Substitutions in a minibinder against a Fusobacterium flavodoxin-like protein

The target is a flavodoxin-like domain-containing protein from Fusobacterium.

Target sequence: MKKLLLILSLFSIFSLTGYGAESKILIAYFTRTNNTEKIAEMIQEYTKGDIFKIEVLNPYPEAYRATTDQAKKELESEYLPPLKSKIENLDSYDTIFIGYPIWWGTVPTPMRTFLSENDISGKTIIPFCTHGGGGAGTSTADLTALAPKSTVVSDGYVTRNAGAGRTQGEVTQWLDSLKDRWNKN

Starting binder sequence: SERAEILRLVAQFFHRQIMEVRLPFIDAVEAERKRRLRAGEDPGRVNREAQRANDKISDVFGEIFKALDRFLPSLSDKGLKELYEKMLEYKRNN

The predicted pose of the binder on its target:
């Protein structure tokens, strides 16, 4: 009897303090190689969020140059490549980590399809990007323009070398610096 | 703001132009990698050396992108607008 009353009292305290009202986190990412996926997995391990891989219906060519040329043409024509699957229960998430490789200094077309097909209004958007040496380019500003009814965090994670030994520590430190941002209303 | 949008568009343009300049260097590394494989060299060594060459290219262009990203925001509104107009003229002629 005393143990049950104590447990119920602790549950009531947690309920009154809003302990169980944590934000739900989604990690949605596009990757052509494993680079962006490695970062997404590190974020999932830290946040315990749900992970969703954005995949195009029609794969990009294997050759680097052919992929680069197709990406350029798609961006120039504002083409939105169709995706293999659609995320379910998007409304349940308050925060979305959005991950992508930088293409031509900007947000790649598969991510633009995802943003066009899903209503992310009112959500906090946290970008994480991989690149081959060009940095983030204008991708954060472009993402903000693509999600005008969302709050896009300017302090996204950007890395050239997702496989480096120090990357886990960098991601953890970055996430530590952002905790107050995604756990606020 | 008008400045922020112009800055974004000018930055997109220069990032694309610098990426265009980078591509021939990447192509040269790939051509050499293929030649060495056809010549019967060890694939592990050939691929590692190609990766190191690509990393050096990325280092050089990474410094160029960093310099660009510092330079463009430092321009006055007048300077940025002039650069934007020259960008538009270039795009019309190419």
């Amino acid at each position: 009897m005393k143990k049950l009353l104590l447990i119920l009292s602790l549950f009531s305290i947690f309920s009154l303090t809003g302990y169980g009202a944590e934000s739900k986190i989604l990690i949605a990412y596009f990757t052509r190689t494993n680079n962006t996926e490695k970062i997404a997995e590190m974020i999932q391990e830290y946040t315990k969020g749900d992970i969703f891989k954005i995949e195009v219906l029609n794969p990009y060519p294997e050759a680097y140059r052919a992929t680069t040329d197709q990406a350029k043409k798609e961006l120039e024509s504002e083409y939105l490549p169709p995706l293999k699957s659609k995320i379910e229960n998007l409304d349940s998430y308050d925060t979305i980590f959005i991950g992508y490789p930088i293409w031509w200094g900007t947000v790649p077309t598969p991510m633009r399809t995802f943003l066009s097909e899903n209503d992310i209004s009112g959500k906090t958007i946290i970008p994480f990007c991989t690149h081959g040496g060009g940095g983030a380019g204008t991708s954060t500003a472009d993402l903000t323009a693509l999600a005008p009814k969302s709050t896009v965090v300017s302090d996204g994670y950007v890395t050239r070398n997702a496989g480096a030994g120090r990357t886990q520590g960098e991601v953890t430190q970055w996430l530590d610096s952002l905790k107050d941002r995604w756990n606020k209303n | 703001s008008e400045r922020a949008e112009i800055l974004r568009l000018v930055a997109q343009f220069f990032h694309r132009q610098i990426m265009e300049v980078r591509l021939p260097f990447i192509d040269a590394v790939e051509a050499e990698r293929k030649r060495r494989l056809r010549a019967g060299e060890d694939p592990g060594r050939v691929n590692r050396e190609a990766q190191r060459a690509n990393d050096k290219i990325s280092d050089v262009f990474g410094e160029i992108f960093k310099a660009l990203d510092r330079f463009l925001p430092s321009l006055s509104d007048k300077g940025l607008k002039e650069l934007y107009e020259k960008m538009l003229e270039y795009k019309r002629n190419n």

All structures and effects on binding described here come from computational prediction, and none is a laboratory measurement.

The first design carries M19F in helix 1 of the binder, and its predicted bond with the target is stronger than that of the starting sequence. M19 rests against target W104, and F19 keeps that contact while also reaching target G105. An aromatic ring probably covers the tryptophan and the adjacent glycine more fully than a flexible methionine does. This design becomes the baseline.

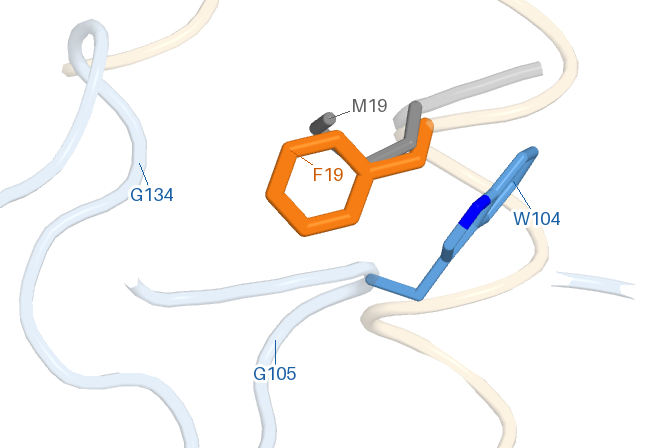
M19F beside target W104, G105 and G134, with the old side chain in gray, the new one in orange and target residues in blue. In every panel, a dashed line is a polar contact in that particular model; the discussion ignores those that don't recur across predictions.

After D59W, in helix 2, the modelled interface is far less stable, and the substitution is dropped. D59 forms a salt bridge with target R160, whereas the tryptophan variant cannot be placed reliably on the target. The large ring may be hard to accommodate beside this loop, so the result need not reflect the lost charge.

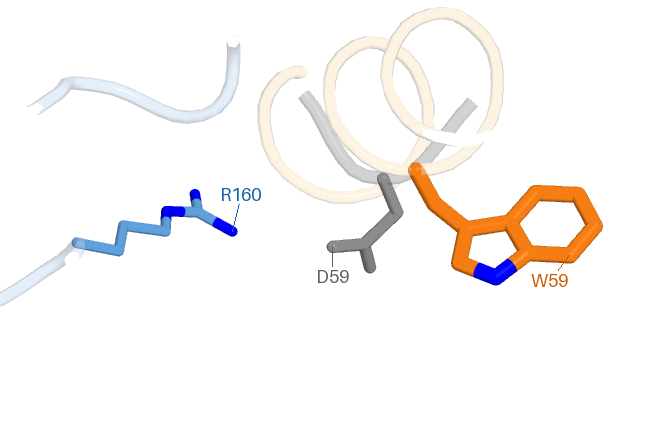
D59W with target R160.

S58A, also in helix 2, is predicted to benefit binding relative to the baseline. The serine donates a hydrogen bond to the backbone of target G132, while alanine only grazes target G132, G133 and R160. The contacts do not explain the gain, although alanine generally favors a helix and is easier to bury than a hydroxyl. S58A joins M19F in the baseline.

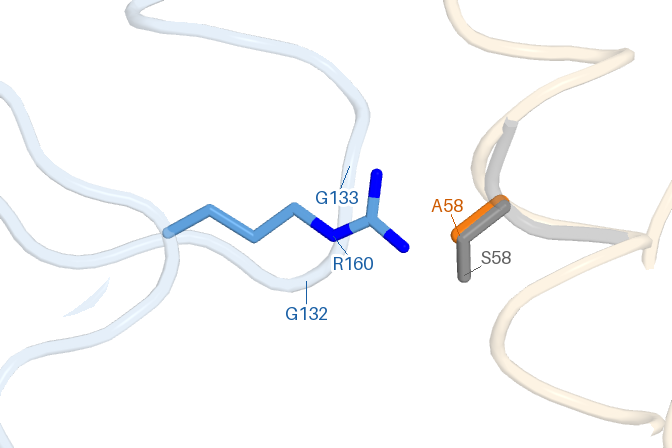
S58A near target G132, G133 and R160.

The R8F variant's predicted affinity sinks far below the baseline. In helix 1, R8 lies against target A141 and D142 and forms a salt bridge with the aspartate. With phenylalanine, no dependable binding mode emerges. This acidic spot on a target helix appears to need a polar, positive partner, and R8 stays.

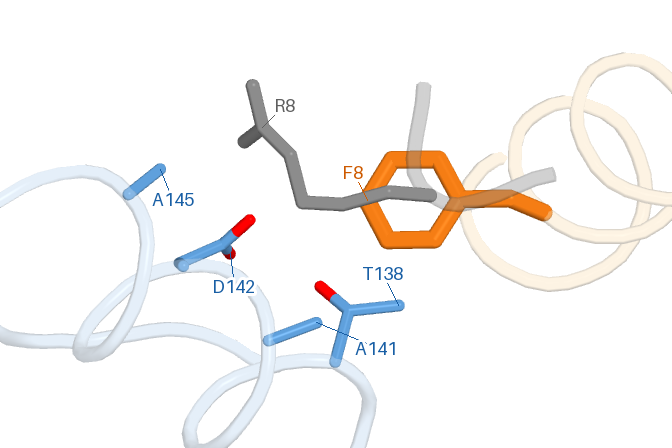
R8F facing target T138, A141, D142 and A145.

With F65Y, in helix 2, affinity for the target is expected to stay about where it is. The ring extends its contact from target G134 to G133 as well. Elsewhere, binder F19 trades target G105 for T68, and binder A58 settles against target R160 as binder D55 loses a backbone hydrogen bond to that arginine. These shifts may cancel, and the baseline keeps F65.

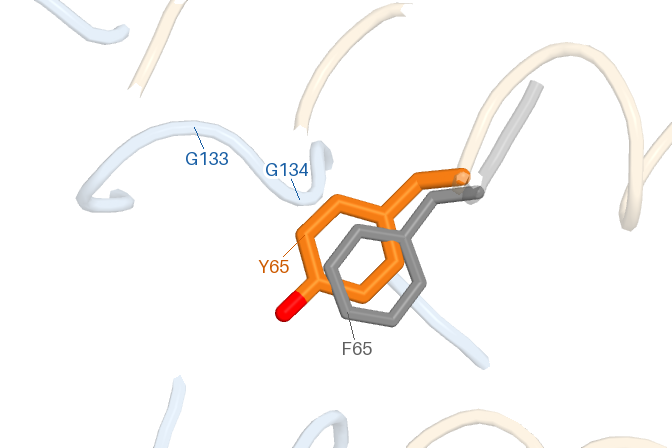
F65Y alongside target G133 and G134.

In the L23V variant, predicted binding is far weaker than in the baseline. L23, in helix 1, nestles against target R65 and W104, and the valine variant has no well-defined position on the target. Valine is shorter and less suited to a helix, so it may fail to span the two residues. Leucine is retained.

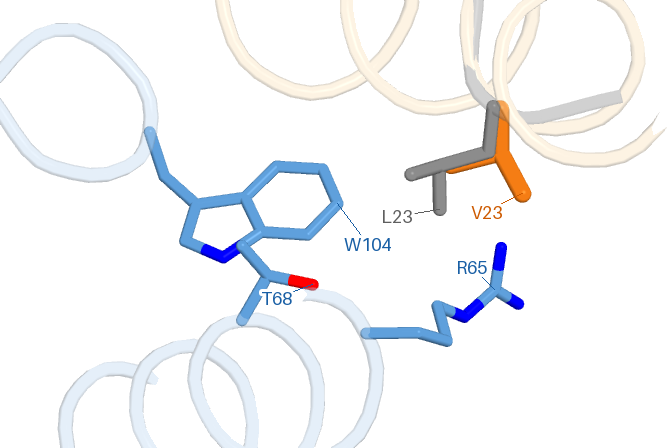
L23V among target R65, T68 and W104.

The modelled interface after E20T is about as stable as before. E20, in helix 1, contacts target K72 and W104 and makes a salt bridge with the lysine, whereas threonine only brushes them. The salt bridge seems to contribute little, as is common for charge pairs near solvent. The baseline is unchanged.

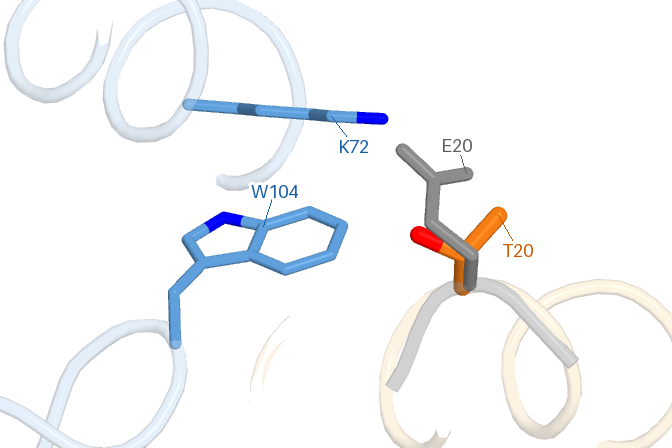
E20T with target K72 and W104.

L23Y is predicted to be highly detrimental to binding and is not kept. The leucine's packing against target R65 and W104 gives way to an uncertain complex. Since both a smaller and a larger side chain fare badly, shape probably matters here as well as hydrophobicity.

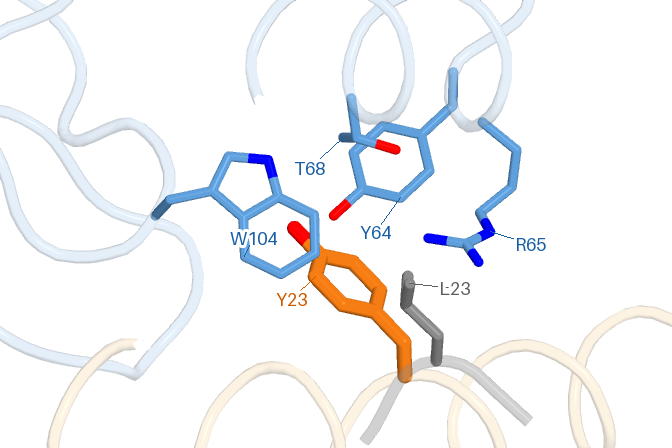
L23Y beside target Y64, R65, T68 and W104.

The L23D variant's computed affinity falls far below the baseline, which again keeps leucine. Aspartate could in principle pair with target R65, but no credible bound arrangement appears. A short, charged group is presumably a poor replacement for hydrocarbon against target W104.

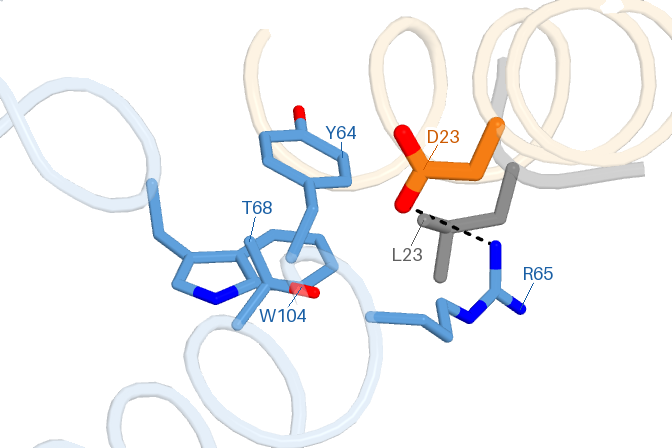
L23D near target Y64, R65, T68 and W104.

With R22Y, in helix 1, affinity is expected to decrease. In the baseline, R22 makes only glancing contact with target Y64 and G132, and tyrosine is similarly loose against target G132 and G133. Binder D55 also loses its backbone hydrogen bond to target R160, suggesting that the ring disturbs the nearby fit. The substitution is set aside.

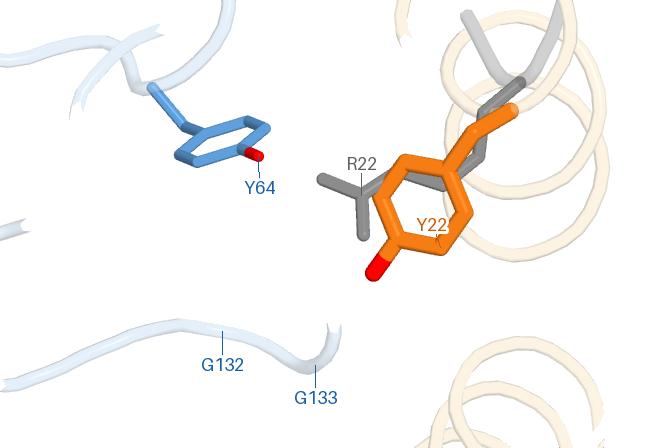
R22Y with target Y64, G132 and G133.

In the design combining F19M, R22Q and G79Q, the predicted bond with the target is weaker than in the baseline. Methionine at position 19 keeps target W104 but gives up G105. Neither binder Q22 nor Q79, in helix 3, holds a steady contact with the target. Reversing the earlier gain at position 19 is a plausible cause, but the other substitutions may contribute, and the combination is dropped.

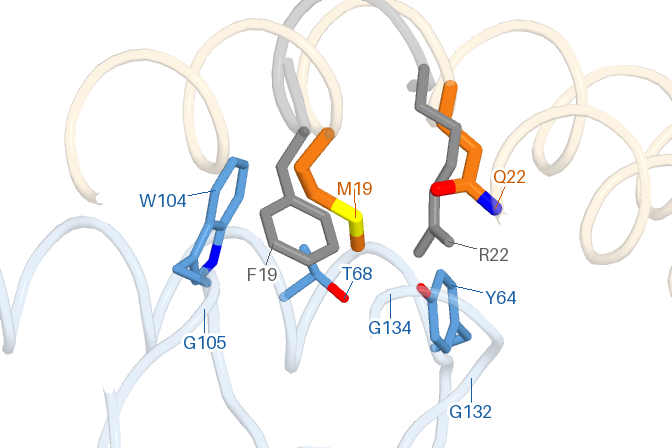
F19M and R22Q with target Y64, T68, W104, G105, G132 and G134.

After L23Y, D55E and F65I together, the modelled interface is far less stable. In the baseline, L23 meets target R65 and W104, D55 in helix 2 bonds to target R160, and F65 covers target G134. The variant yields no trustworthy complex and is discarded. L23Y alone has a similar effect, so the other two substitutions cannot be judged.

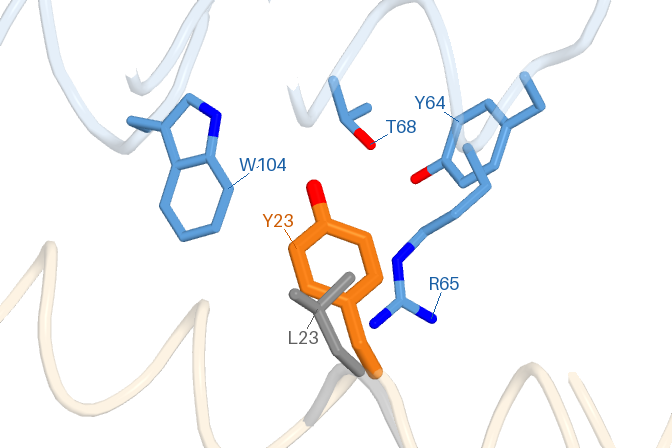
L23Y from the combined design, with target Y64, R65, T68 and W104.

The combination of E20A, R22Q and F65Y is predicted to benefit binding. A20 gives up the salt bridge to target K72 and only skims W104, Q22 forms a hydrogen bond to the backbone of target G132, and Y65 lies across target G133 and G134. Binder F19 shifts from target G105 to T68, while binder L23 and A58 gain packing against target Y64 and R160, respectively. A closer fit along the glycine-rich loop may be responsible, but no single substitution can take the credit, and F65Y alone is about neutral. All three enter the baseline.

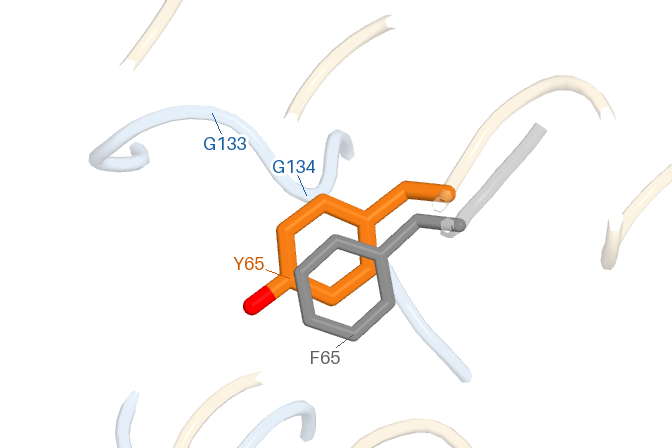
F65Y from the combined design, with target G133 and G134.

The L23E variant's predicted affinity drops far below this new baseline. L23 now touches target Y64, R65, T68 and W104, and glutamate leaves the binder without a reliable placement. Its extra length over aspartate does not help, which suggests that this site disfavors a buried negative charge. L23 stays.

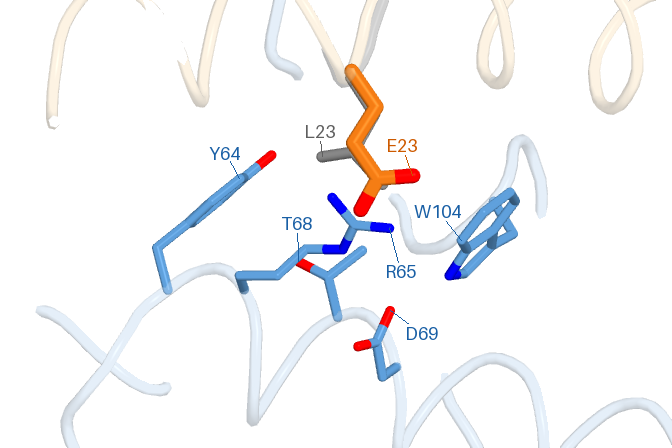
L23E laid onto the earlier design's pose, with target Y64, R65, T68, D69 and W104.

With H15Q, in helix 1, affinity is expected to decline, so histidine is kept. Both side chains rest on target G137, and the contacts alone do not account for the difference. The flat histidine ring may fit better against the glycine backbone.

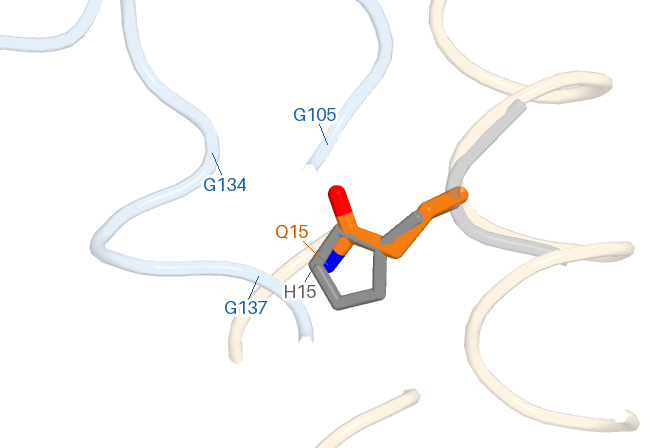
H15Q near target G105, G134 and G137.

In the H15R variant, computed binding is weaker than in the baseline. Arginine preserves the contact with target G137 and adds a hydrogen bond to the backbone of target G134, but binder L23 loses target Y64. The longer side chain may make its bond at the expense of packing elsewhere, and it is not adopted.

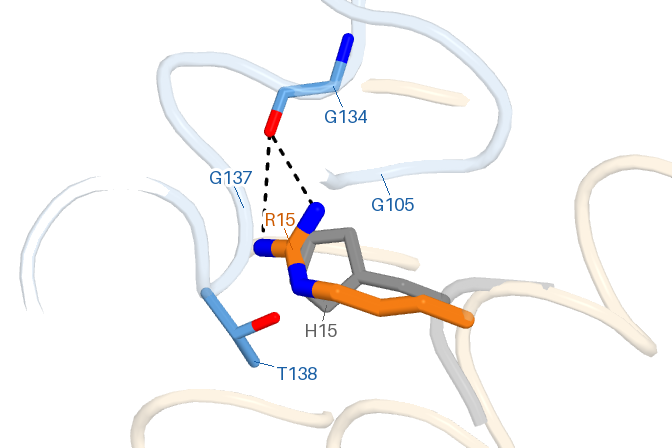
H15R beside target G105, G134, G137 and T138.

The modelled interface after R16Y, F19V and L23Q is far less stable. All three original helix 1 residues lean on target W104, with F19 also reaching target T68 and L23 reaching target Y64, R65 and T68. The variant finds no convincing docked position and is rejected. Disrupted packing around the tryptophan is a reasonable inference, though the individual effects cannot be separated.

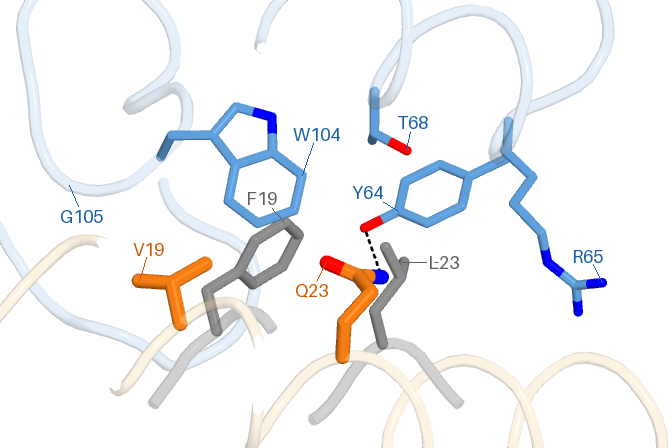
L23Q and F19V with target Y64, R65, T68, W104 and G105.

D59K is predicted to be roughly neutral for binding, and the baseline keeps aspartate. The salt bridge to target R160 disappears, and lysine makes no lasting contact in its place. Tolerance of this charge reversal suggests that the earlier D59W result owes more to the bulky ring than to the missing salt bridge.

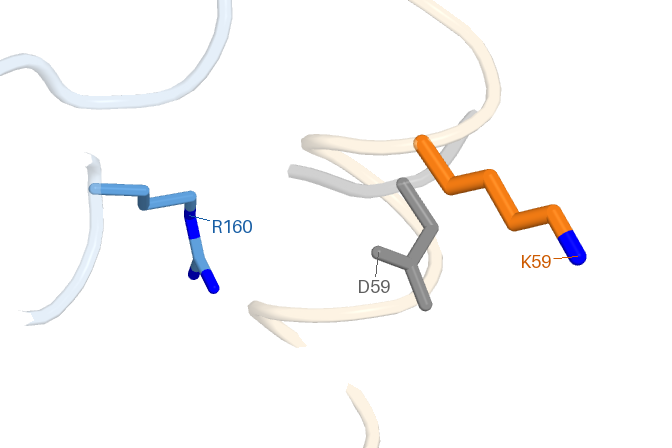
D59K with target R160.

The best design overall carries M19F, E20A, R22Q, S58A and F65Y. Its interface is modelled with confidence, and its predicted binding is far better than that of the starting sequence.

Final binder sequence: SERAEILRLVAQFFHRQIFAVQLPFIDAVEAERKRRLRAGEDPGRVNREAQRANDKIADVFGEIYKALDRFLPSLSDKGLKELYEKMLEYKRNN

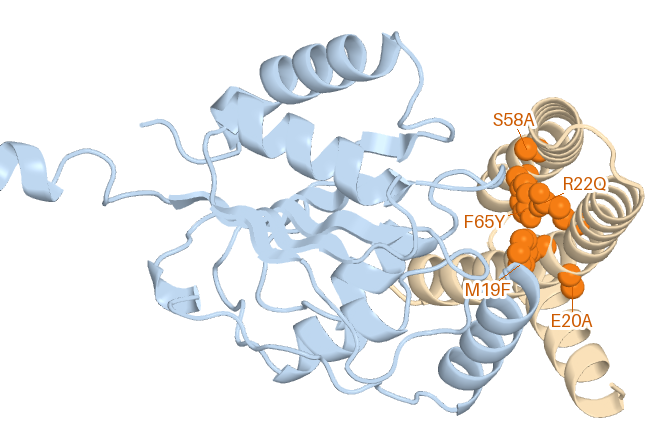
The final complex, with the target in pale blue, the binder in pale orange and side chains that differ from the start as orange spheres.

The predictions favor a binder with a closely fitted hydrophobic patch against target W104 and the helix bearing Y64, R65 and T68. Phenylalanine is preferred to methionine at binder position 19, and leucine at 23 to every replacement tried. Around them, binder R16 and I26 pack against target W104 and Y64, respectively, and binder D27 pairs with target R65. Target D142 is met by arginine at binder position 8, supported by a hydrogen bond from Q12. Along the target's glycine-rich loop and R160, the predictions favor histidine at 15 and alanine at 58, with Q22 and Y65 favored as a set with A20.

The salt bridges from binder positions 20 and 59 appear dispensable, and an added hydrogen bond does not ensure better predicted binding. The substitutions to avoid are valine, tyrosine or an acidic residue at 23, phenylalanine at 8 and tryptophan at 59, followed by the less costly tyrosine at 22 and glutamine or arginine at 15.